# Side-chain changes in a nanobody against an ACT domain-containing protein

The surface this nanobody covers is made mostly of beta strands and the loops beside them, with aromatic and aliphatic side chains lying among charged ones. It belongs to an ACT domain-containing protein from the Bacteroidota/Chlorobiota group.

Target sequence: MEKIKELFIVVENKPGSLGELLGHLAKEKINIEAIGLFQDLAKLSVSDIERATKALSAHKYEVETREVLRLELDNKPGTFAVIATRLANAGLNIDYFYGTVGKGQKSAAVIIDVADIDGAMSVLQGIEE

Starting nanobody: EVQLVESGGGLVQPGGSLTLSCAASGFTFSDYAMAWYRQAPGKKRELVAYIDYRGEKAYMKSVKGRFTISRDNAKNSVYLQMNSLRAEDTAVYYCAAIKLLLDQVYWGQGTLVTVSS

In silico complex, binder last:
């Protein structure tokens, strides 16, 4: 498990706005590993955060990054429930999460937004094994 | 009871400035993300500025460099400083308190901002 940076960006509430943003990343050959949307707020995990930030800033997007937790887990039933239960038992709140299928398709990447990332890493030690 | 009360709206000339304020009560303010939305007549409500519980900020593209969101957890308040106002900024502005994981949004009543010469 590792600390990573995610992008978070306000996307205009009109047709084509998200596609335009994603098109800028595609032109730079930057992969989107996972995407979460809440209304007009986009959260992105990308293959190259620095190049993505530069690309979007060049197109005048207000781009912010924030530190989040990334896990790679077996893609099987109950995996997310175990994570949520361990964090809850330690009093650690999950603010948001999203995920995708990891490389090899037998595992999933999970991105977790939690205020105490170091505490979450301690509580979840060994969860990836 | 959750309450969000906006203030500071009004009539202003293009190029002018306003500060919107939102006073919150009825929940643990520091645990929530806060946001300003706006809705112009005949248009959908749109997210203008967002500030999370850590203080990390995001803005819609068209207000970049002109608007600044801030929060004061000691006063249970969120603010929107609006500079270099344009006619297209004319809208009702709403304060919102957001808990992302719960898909929960509490809304204020709104304050009208009119930018007109």
């Amino acid at each position: 498990m590792e600390k990573i940076k995610e992008l978070f960006i306000v996307v205009e509430n009109k047709p084509g706005s998200l596609g335009e943003l994603l098109g800028h990343l595609a032109k730079e050959k930057i992969n989107i590993e996972a995407i979460g949307l809440f209304q007009d707020l986009a959260k992105l995990s990308v293959s190259d955060i620095e190049r993505a930030t530069k690309a979007l800033s060049a197109h005048k997007y207000e781009v912010e990054t924030r530190e989040v937790l990334r896990l790679e887990l077996d893609n099987k039933p109950g995996t997310f429930a175990v994570i949520a239960t361990r964090l809850a038992n330690a009093g650690l709140n999950i603010d948001y999460f999203y995920g995708t299928v990891g490389k090899g398709q037998k595992s999933a990447a999970v991105i977790i937004d939690v205020a105490d990332i170091d505490g979450a890493m301690s509580v979840l030690q060994g969860i990836e094994e | 009871e959750v309450q969000l009360v906006e203030s500071g709206g009004g009539l202003v000339q293009p190029g002018g400035s306003l500060t919107l304020s939102c006073a919150a009560s009825g929940f643990t303010f520091s645990d929530y993300a806060m946001a300003w939305y706006r809705q112009a007549p005949g248009k959908k409500r749109e997210l203008v500025a967002y500030i999370d519980y850590r203080g990390e900020k995001a803005y819609m593209k068209s207000v970049k460099g002109r608007f600044t969101i801030s929060r004061d957890n000691a006063k249970n308040s969120v603010y929107l400083q609006m500079n270099s106002l344009r006619a297209e900024d004319t809208a009702v502005y709403y304060c919102a308190a957001i808990k992302l994981l719960l898909d929960q949004v509490y809304w204020g009543q709104g304050t009208l901002v009119t930018v007109s010469s």

None of these binders has been made or tested, so every structure and binding effect is a prediction. Residues are numbered sequentially along each chain, without an antibody numbering scheme. Each step alters the parent sequence, meaning the best design so far, and is judged against it.

## Step 1: Y50R/Y53V

The predicted verdict on Y50R/Y53V is much weaker binding. In the parent's CDR2 loop, Tyr50 rests on target Leu41, while Tyr53 lies against target Asp95 and Ala115 and hydrogen-bonds to Asp113. The variant cannot be placed reliably on the target. Losing both rings may remove too much packing, but their effects cannot be separated, and the parent stays.

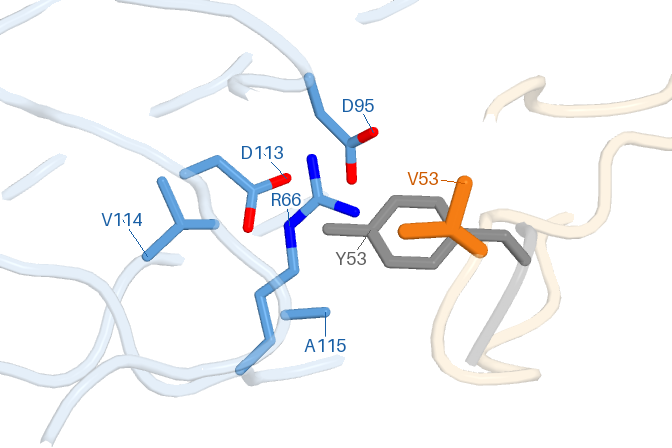
Y53V near target Asp95, Asp113 and Ala115, with the old side chain gray, the new one orange and target residues blue. Here and below, any dashes link polar atoms that lie close in one sampled model; only those that persist from model to model count as bonds in the text.

## Step 2: Y53R/R54G

With Y53R/R54G, predicted binding is essentially unaffected. Binder Arg53 trades the tyrosine's contacts for a salt bridge to target Asp95. Gly54 gives up everything Arg54 provides, including a salt bridge to target Asp113 and hydrogen bonds to the backbone of Glu67 and Val114. A gain may be cancelling a loss. Neither change is kept.

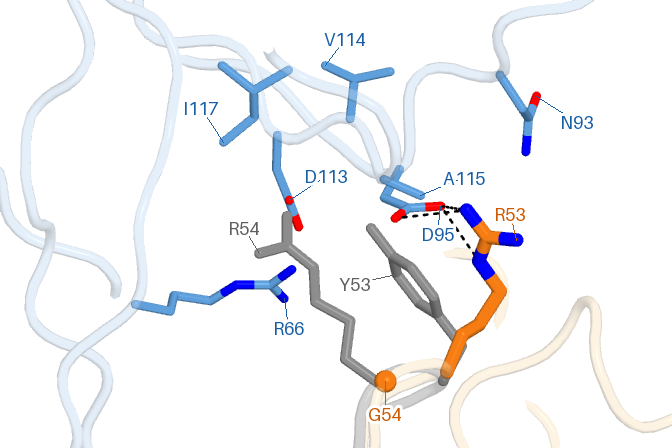
Y53R/R54G with target Arg66, Asp95, Asp113 and Val114.

## Step 3: E56Y/L100M

With E56Y/L100M in place, the binder is expected to outbind the parent sequence. Binder Glu56 touches target Phe8 but sits near the like charge of Glu64; Tyr56 removes that pairing and leans on target Arg66. In CDR3, Met100 keeps leucine's contacts with target Phe38 and Tyr96 and also reaches Leu41 and Lys43.

Either charge relief or broader packing could explain the gain, which comes although binder Arg54 loses its hydrogen bond to target Val114. Both changes carry forward.

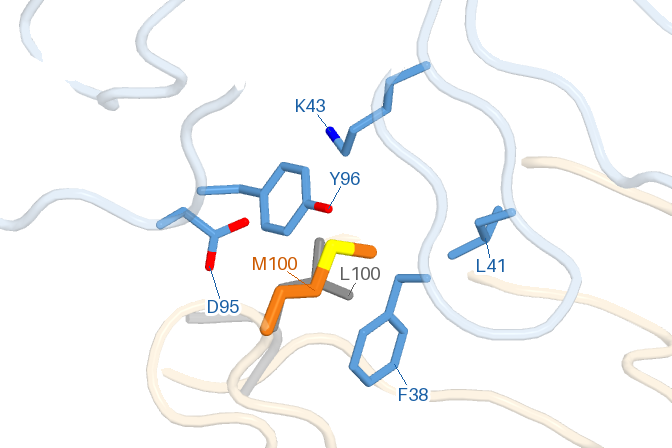
L100M among target Phe38, Leu41, Lys43 and Tyr96.

## Step 4: M100V/D103W

Evaluated as a pair, M100V/D103W gives weaker computed binding than the parent. The shorter Val100 retains target Phe38 and Tyr96 but no longer reaches Leu41 or Lys43. Binder Asp103 only grazes target Phe38, and Trp103 finds no lasting partner. Target Phe8, meanwhile, exchanges contact with binder Tyr50 for Tyr56. Lost reach at position 100 is a plausible cause, though the tryptophan may contribute. Both are dropped.

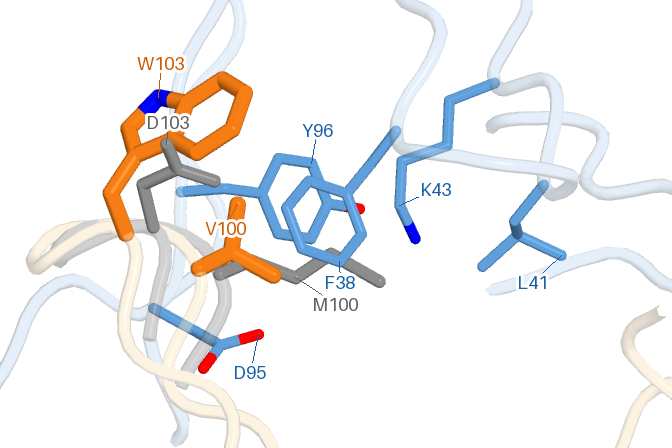
M100V/D103W with target Phe38, Leu41, Lys43 and Tyr96.

## Step 5: K57Y/M100D

K57Y/M100D makes a far worse binder in the prediction, with no dependable bound arrangement to inspect. In the parent, Lys57 merely brushes target Glu64, whereas Met100 sits in a largely hydrophobic patch. Burying a carboxylate there, with target Asp95 nearby, would probably be costly, but this pair does not isolate that effect. The parent stands.

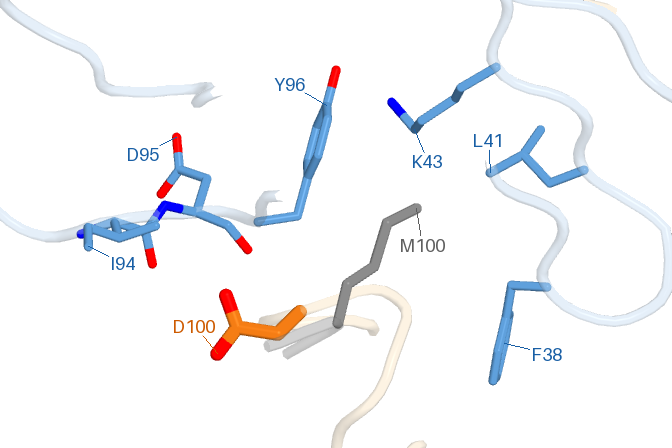
M100D beside target Phe38, Leu41, Asp95 and Tyr96.

## Step 6: V105N

The V105N variant, set against the parent sequence, is a weaker predicted binder. Val105 of CDR3 lightly touches target Phe38 and Gln39. Asparagine adds a hydrogen bond to Gln39, but binder Leu47 loses its backbone hydrogen bond to target Asp40, and binder Ile98 leaves Phe38. The new bond apparently fails to pay for the disturbance around it, so valine stays.

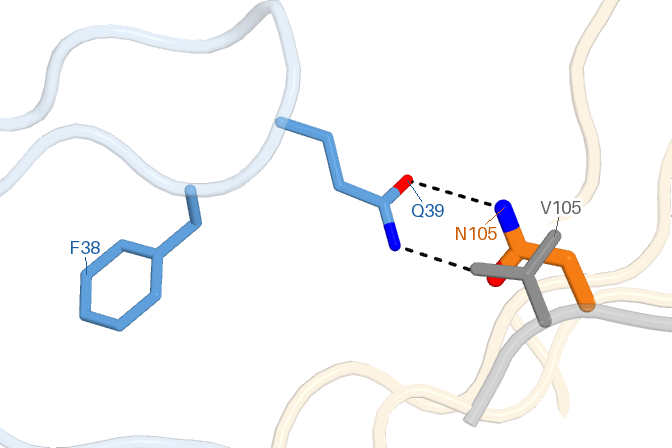
V105N next to target Phe38 and Gln39.

## Step 7: I98T

The computed verdict on I98T is that binding worsens. Binder Ile98 presses against target Phe38, while the smaller, more polar threonine only skims Asp95. New contacts appear elsewhere, from binder Asp31, Tyr53 and Tyr56 to target Asn93, Asp113 and Phe8 respectively. They seem a poor substitute for nonpolar cover over Phe38, and isoleucine is retained.

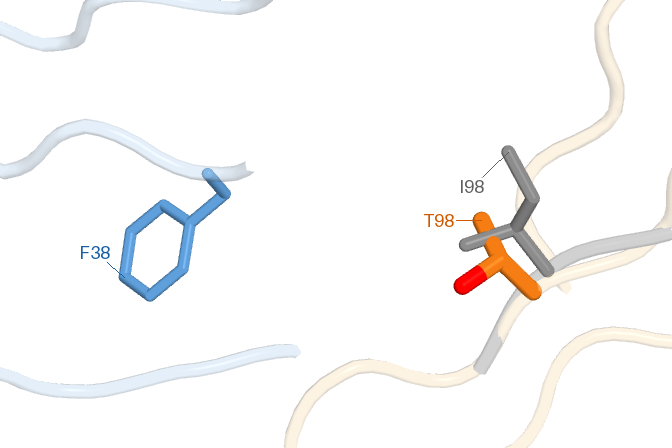
I98T alongside target Phe38.

## Step 8: Y53K

For Y53K, modelled binding improves. Binder Tyr53 lies against target Asp95 and Ala115. Lysine gives up Ala115 but stays against Asp95 and adds a salt bridge to it. A positive charge seems to suit this acidic spot, which supports the idea that Arg53 offsets a loss in step 2. Lys53 joins the parent sequence.

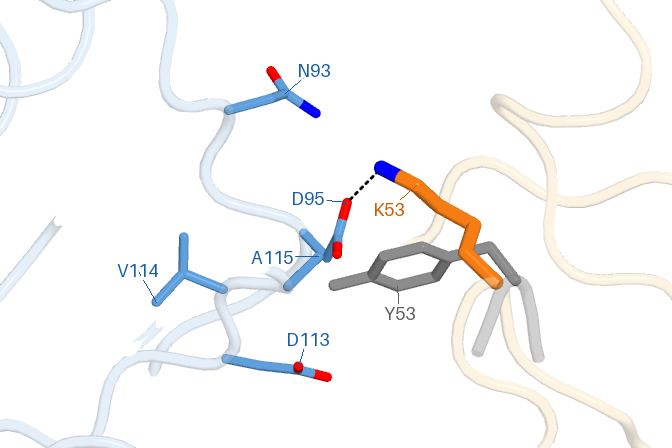
Y53K with target Asn93, Asp95, Asp113 and Ala115.

## Step 9: R54S

With R54S in place, the binder is predicted to underperform the parent. Binder Arg54 might look misplaced beside the positive Arg66 of the target, yet it forms a salt bridge with Asp113, hydrogen-bonds to the Glu67 backbone and touches Ala115. Serine holds no steady contact. Those interactions apparently outweigh any repulsion, and arginine remains.

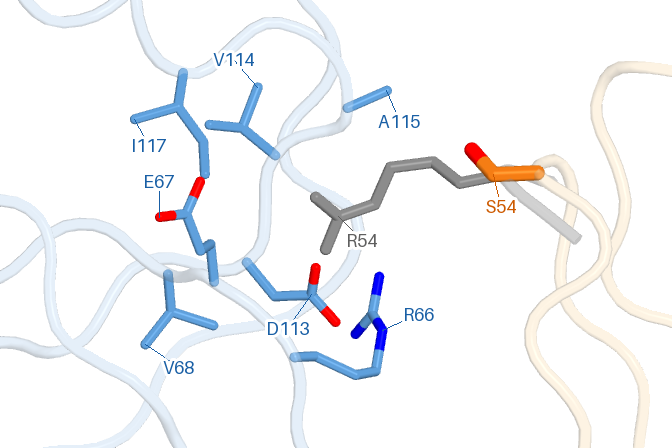
R54S near target Arg66, Glu67, Asp113 and Ala115.

## Step 10: D52Q/M100Y

Evaluated together, D52Q/M100Y yields far weaker predicted binding and no trustworthy model of the complex. Glutamine removes the charge with which binder Asp52 pairs with target Arg66. Tyrosine puts a rigid ring where Met100 fits against target Phe38, Lys43 and Tyr96. Either could be damaging, and neither is adopted.

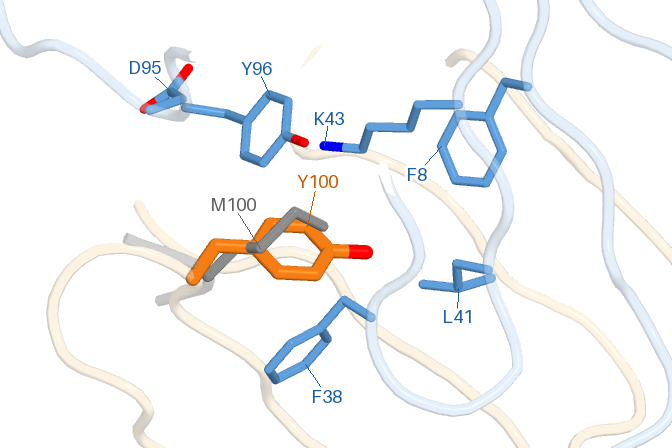
M100Y among target Phe8, Phe38, Lys43 and Tyr96.

## Step 11: M100W

M100W is computed to make a worse binder. Tryptophan still meets target Phe38 and Tyr96, but swaps Lys43 for Gln39, and binder Ile98 loses its hold on Phe38. The bulky ring may crowd a patch that flexible methionine can share with its neighbours. The same Ile98 contact also disappears in steps 6 and 7. Methionine is kept.

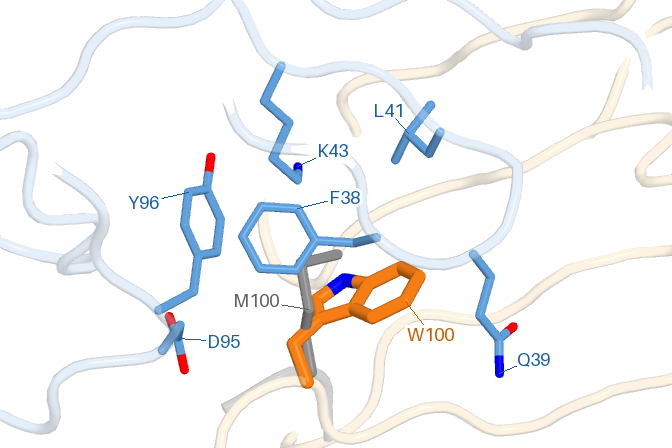
M100W with target Phe38, Gln39, Lys43 and Tyr96.

## Step 12: L101W

Set against the parent sequence, the L101W variant is expected to bind more weakly. Both residues at this CDR3 position nestle against target Ile94 and Phe97 and make a main-chain hydrogen bond with the backbone of Asp95. The contacts do not explain the difference. Leucine stays.

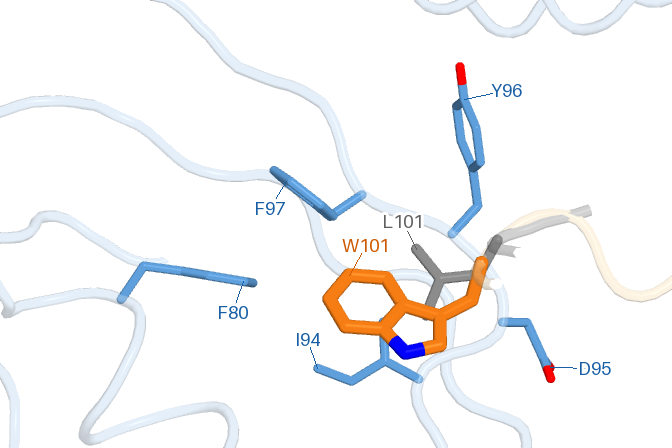
L101W near target Phe80, Ile94, Asp95 and Phe97.

## Step 13: A58R

The verdict on A58R is a decline in predicted binding. Ala58 of CDR2 sits against target Phe8. Arginine keeps that contact, hydrogen-bonds to the Phe8 backbone and forms a salt bridge with target Glu64, so the contacts alone would suggest a gain. Perhaps immobilizing a long, charged side chain and stripping its water costs more than these bonds return. Alanine remains.

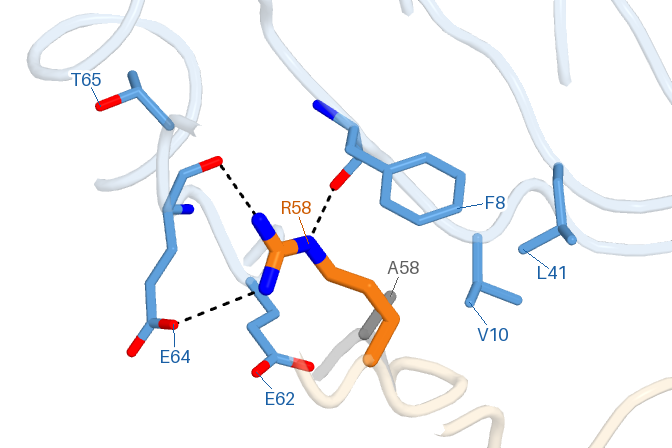
A58R beside target Phe8, Val10, Glu62 and Glu64.

## Step 14: Y59F

In the case of Y59F, computed binding is about the same. Either binder ring rests on target Glu62, suggesting that the tyrosine hydroxyl contributes little here. With no clear gain, the parent keeps Tyr59.

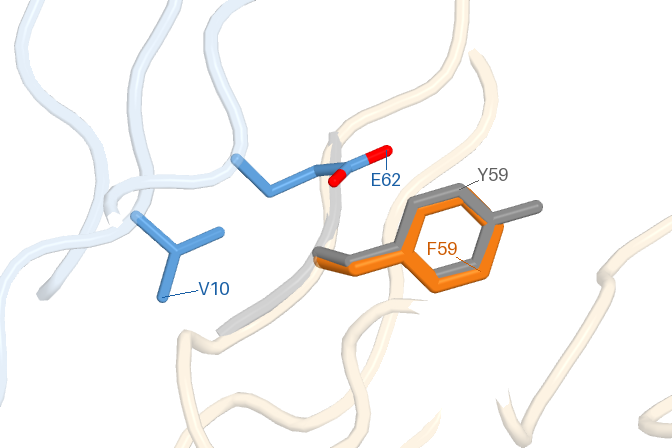
Y59F with target Val10 and Glu62.

## Step 15: Y56F

With Y56F in place, the binder is predicted to outbind the parent sequence. Tyr56 leans on target Arg66, while phenylalanine also engages Phe8 and Glu64. Without its hydroxyl, the ring may settle more snugly among them.

The surroundings shift too. Binder Lys64 gains a salt bridge to target Glu64, and binder Leu101 reaches target Tyr96. Binder Lys61 leaves target His59 and Tyr61 for Glu62, which binder Tyr59 no longer touches. Phe56 carries forward.

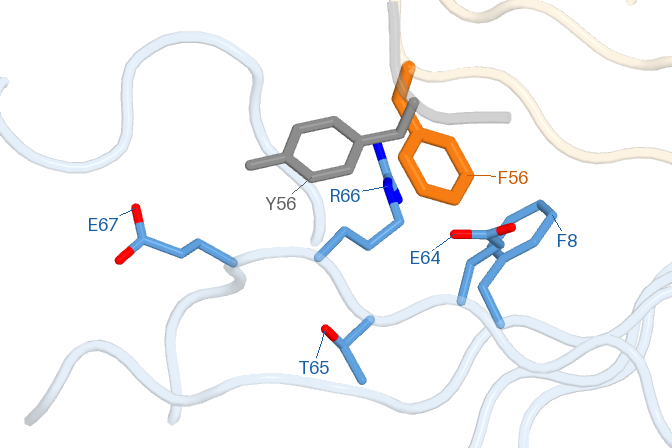
Y56F among target Phe8, Glu64 and Arg66.

## Step 16: F56D

Evaluated against the parent, F56D binds more weakly in the model. Aspartate forms a salt bridge with target Arg66 but abandons Phe8 and Glu64. Among several nearby shifts, binder Lys64 loses its salt bridge to target Glu62, and binder Leu47 leaves target Leu41. Broad ring packing seems worth more here than an ion pair, particularly with the target's acidic Glu64 close by. The change is not kept.

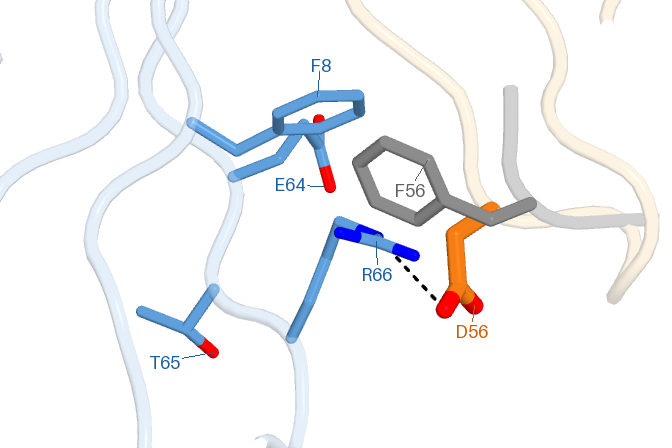
F56D with target Phe8, Glu64, Thr65 and Arg66.

## The resulting design: Y53K/E56F/L100M

The best design of the series comes from step 15 and is predicted to bind far better than the starting nanobody, with a confidently modelled interface.

Final sequence: EVQLVESGGGLVQPGGSLTLSCAASGFTFSDYAMAWYRQAPGKKRELVAYIDKRGFKAYMKSVKGRFTISRDNAKNSVYLQMNSLRAEDTAVYYCAAIKMLLDQVYWGQGTLVTVSS

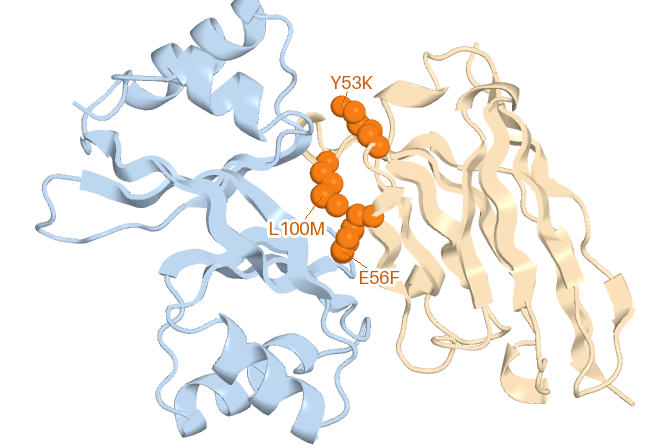
The whole final complex, with the target pale blue, the binder pale orange and the Y53K/E56F/L100M side chains as orange spheres.

## What this target wants from a binder

The predictions favor medium-sized nonpolar side chains in CDR3. Binder Ile98, Met100 and Val105 gather on target Phe38, and in the final complex Met100 also touches Phe8 and Tyr96. Leu101 covers target Ile94, Tyr96 and Phe97 while its backbone pairs with Asp95.

In CDR2, they favor matched charges beside an aromatic patch. Binder Asp52, Lys53 and Arg54 pair with target Arg66, Asp95 and Asp113 respectively, although Asp52 is never changed alone. Binder Tyr50, Phe56 and Ala58 surround target Phe8, with phenylalanine the best residue tried at 56. Position 59 accepts tyrosine or phenylalanine. The framework, which is not varied, adds contacts through residues including Tyr37, Arg45, Leu47 and Lys64.

The predictions argue against tryptophan at binder positions 100 or 101, small polar residues at 98 or 105, shortening Arg54, an acid at 56 and arginine at 58. They also advise caution over a new hydrogen bond or salt bridge that comes at the expense of packing around target Phe8 or Phe38.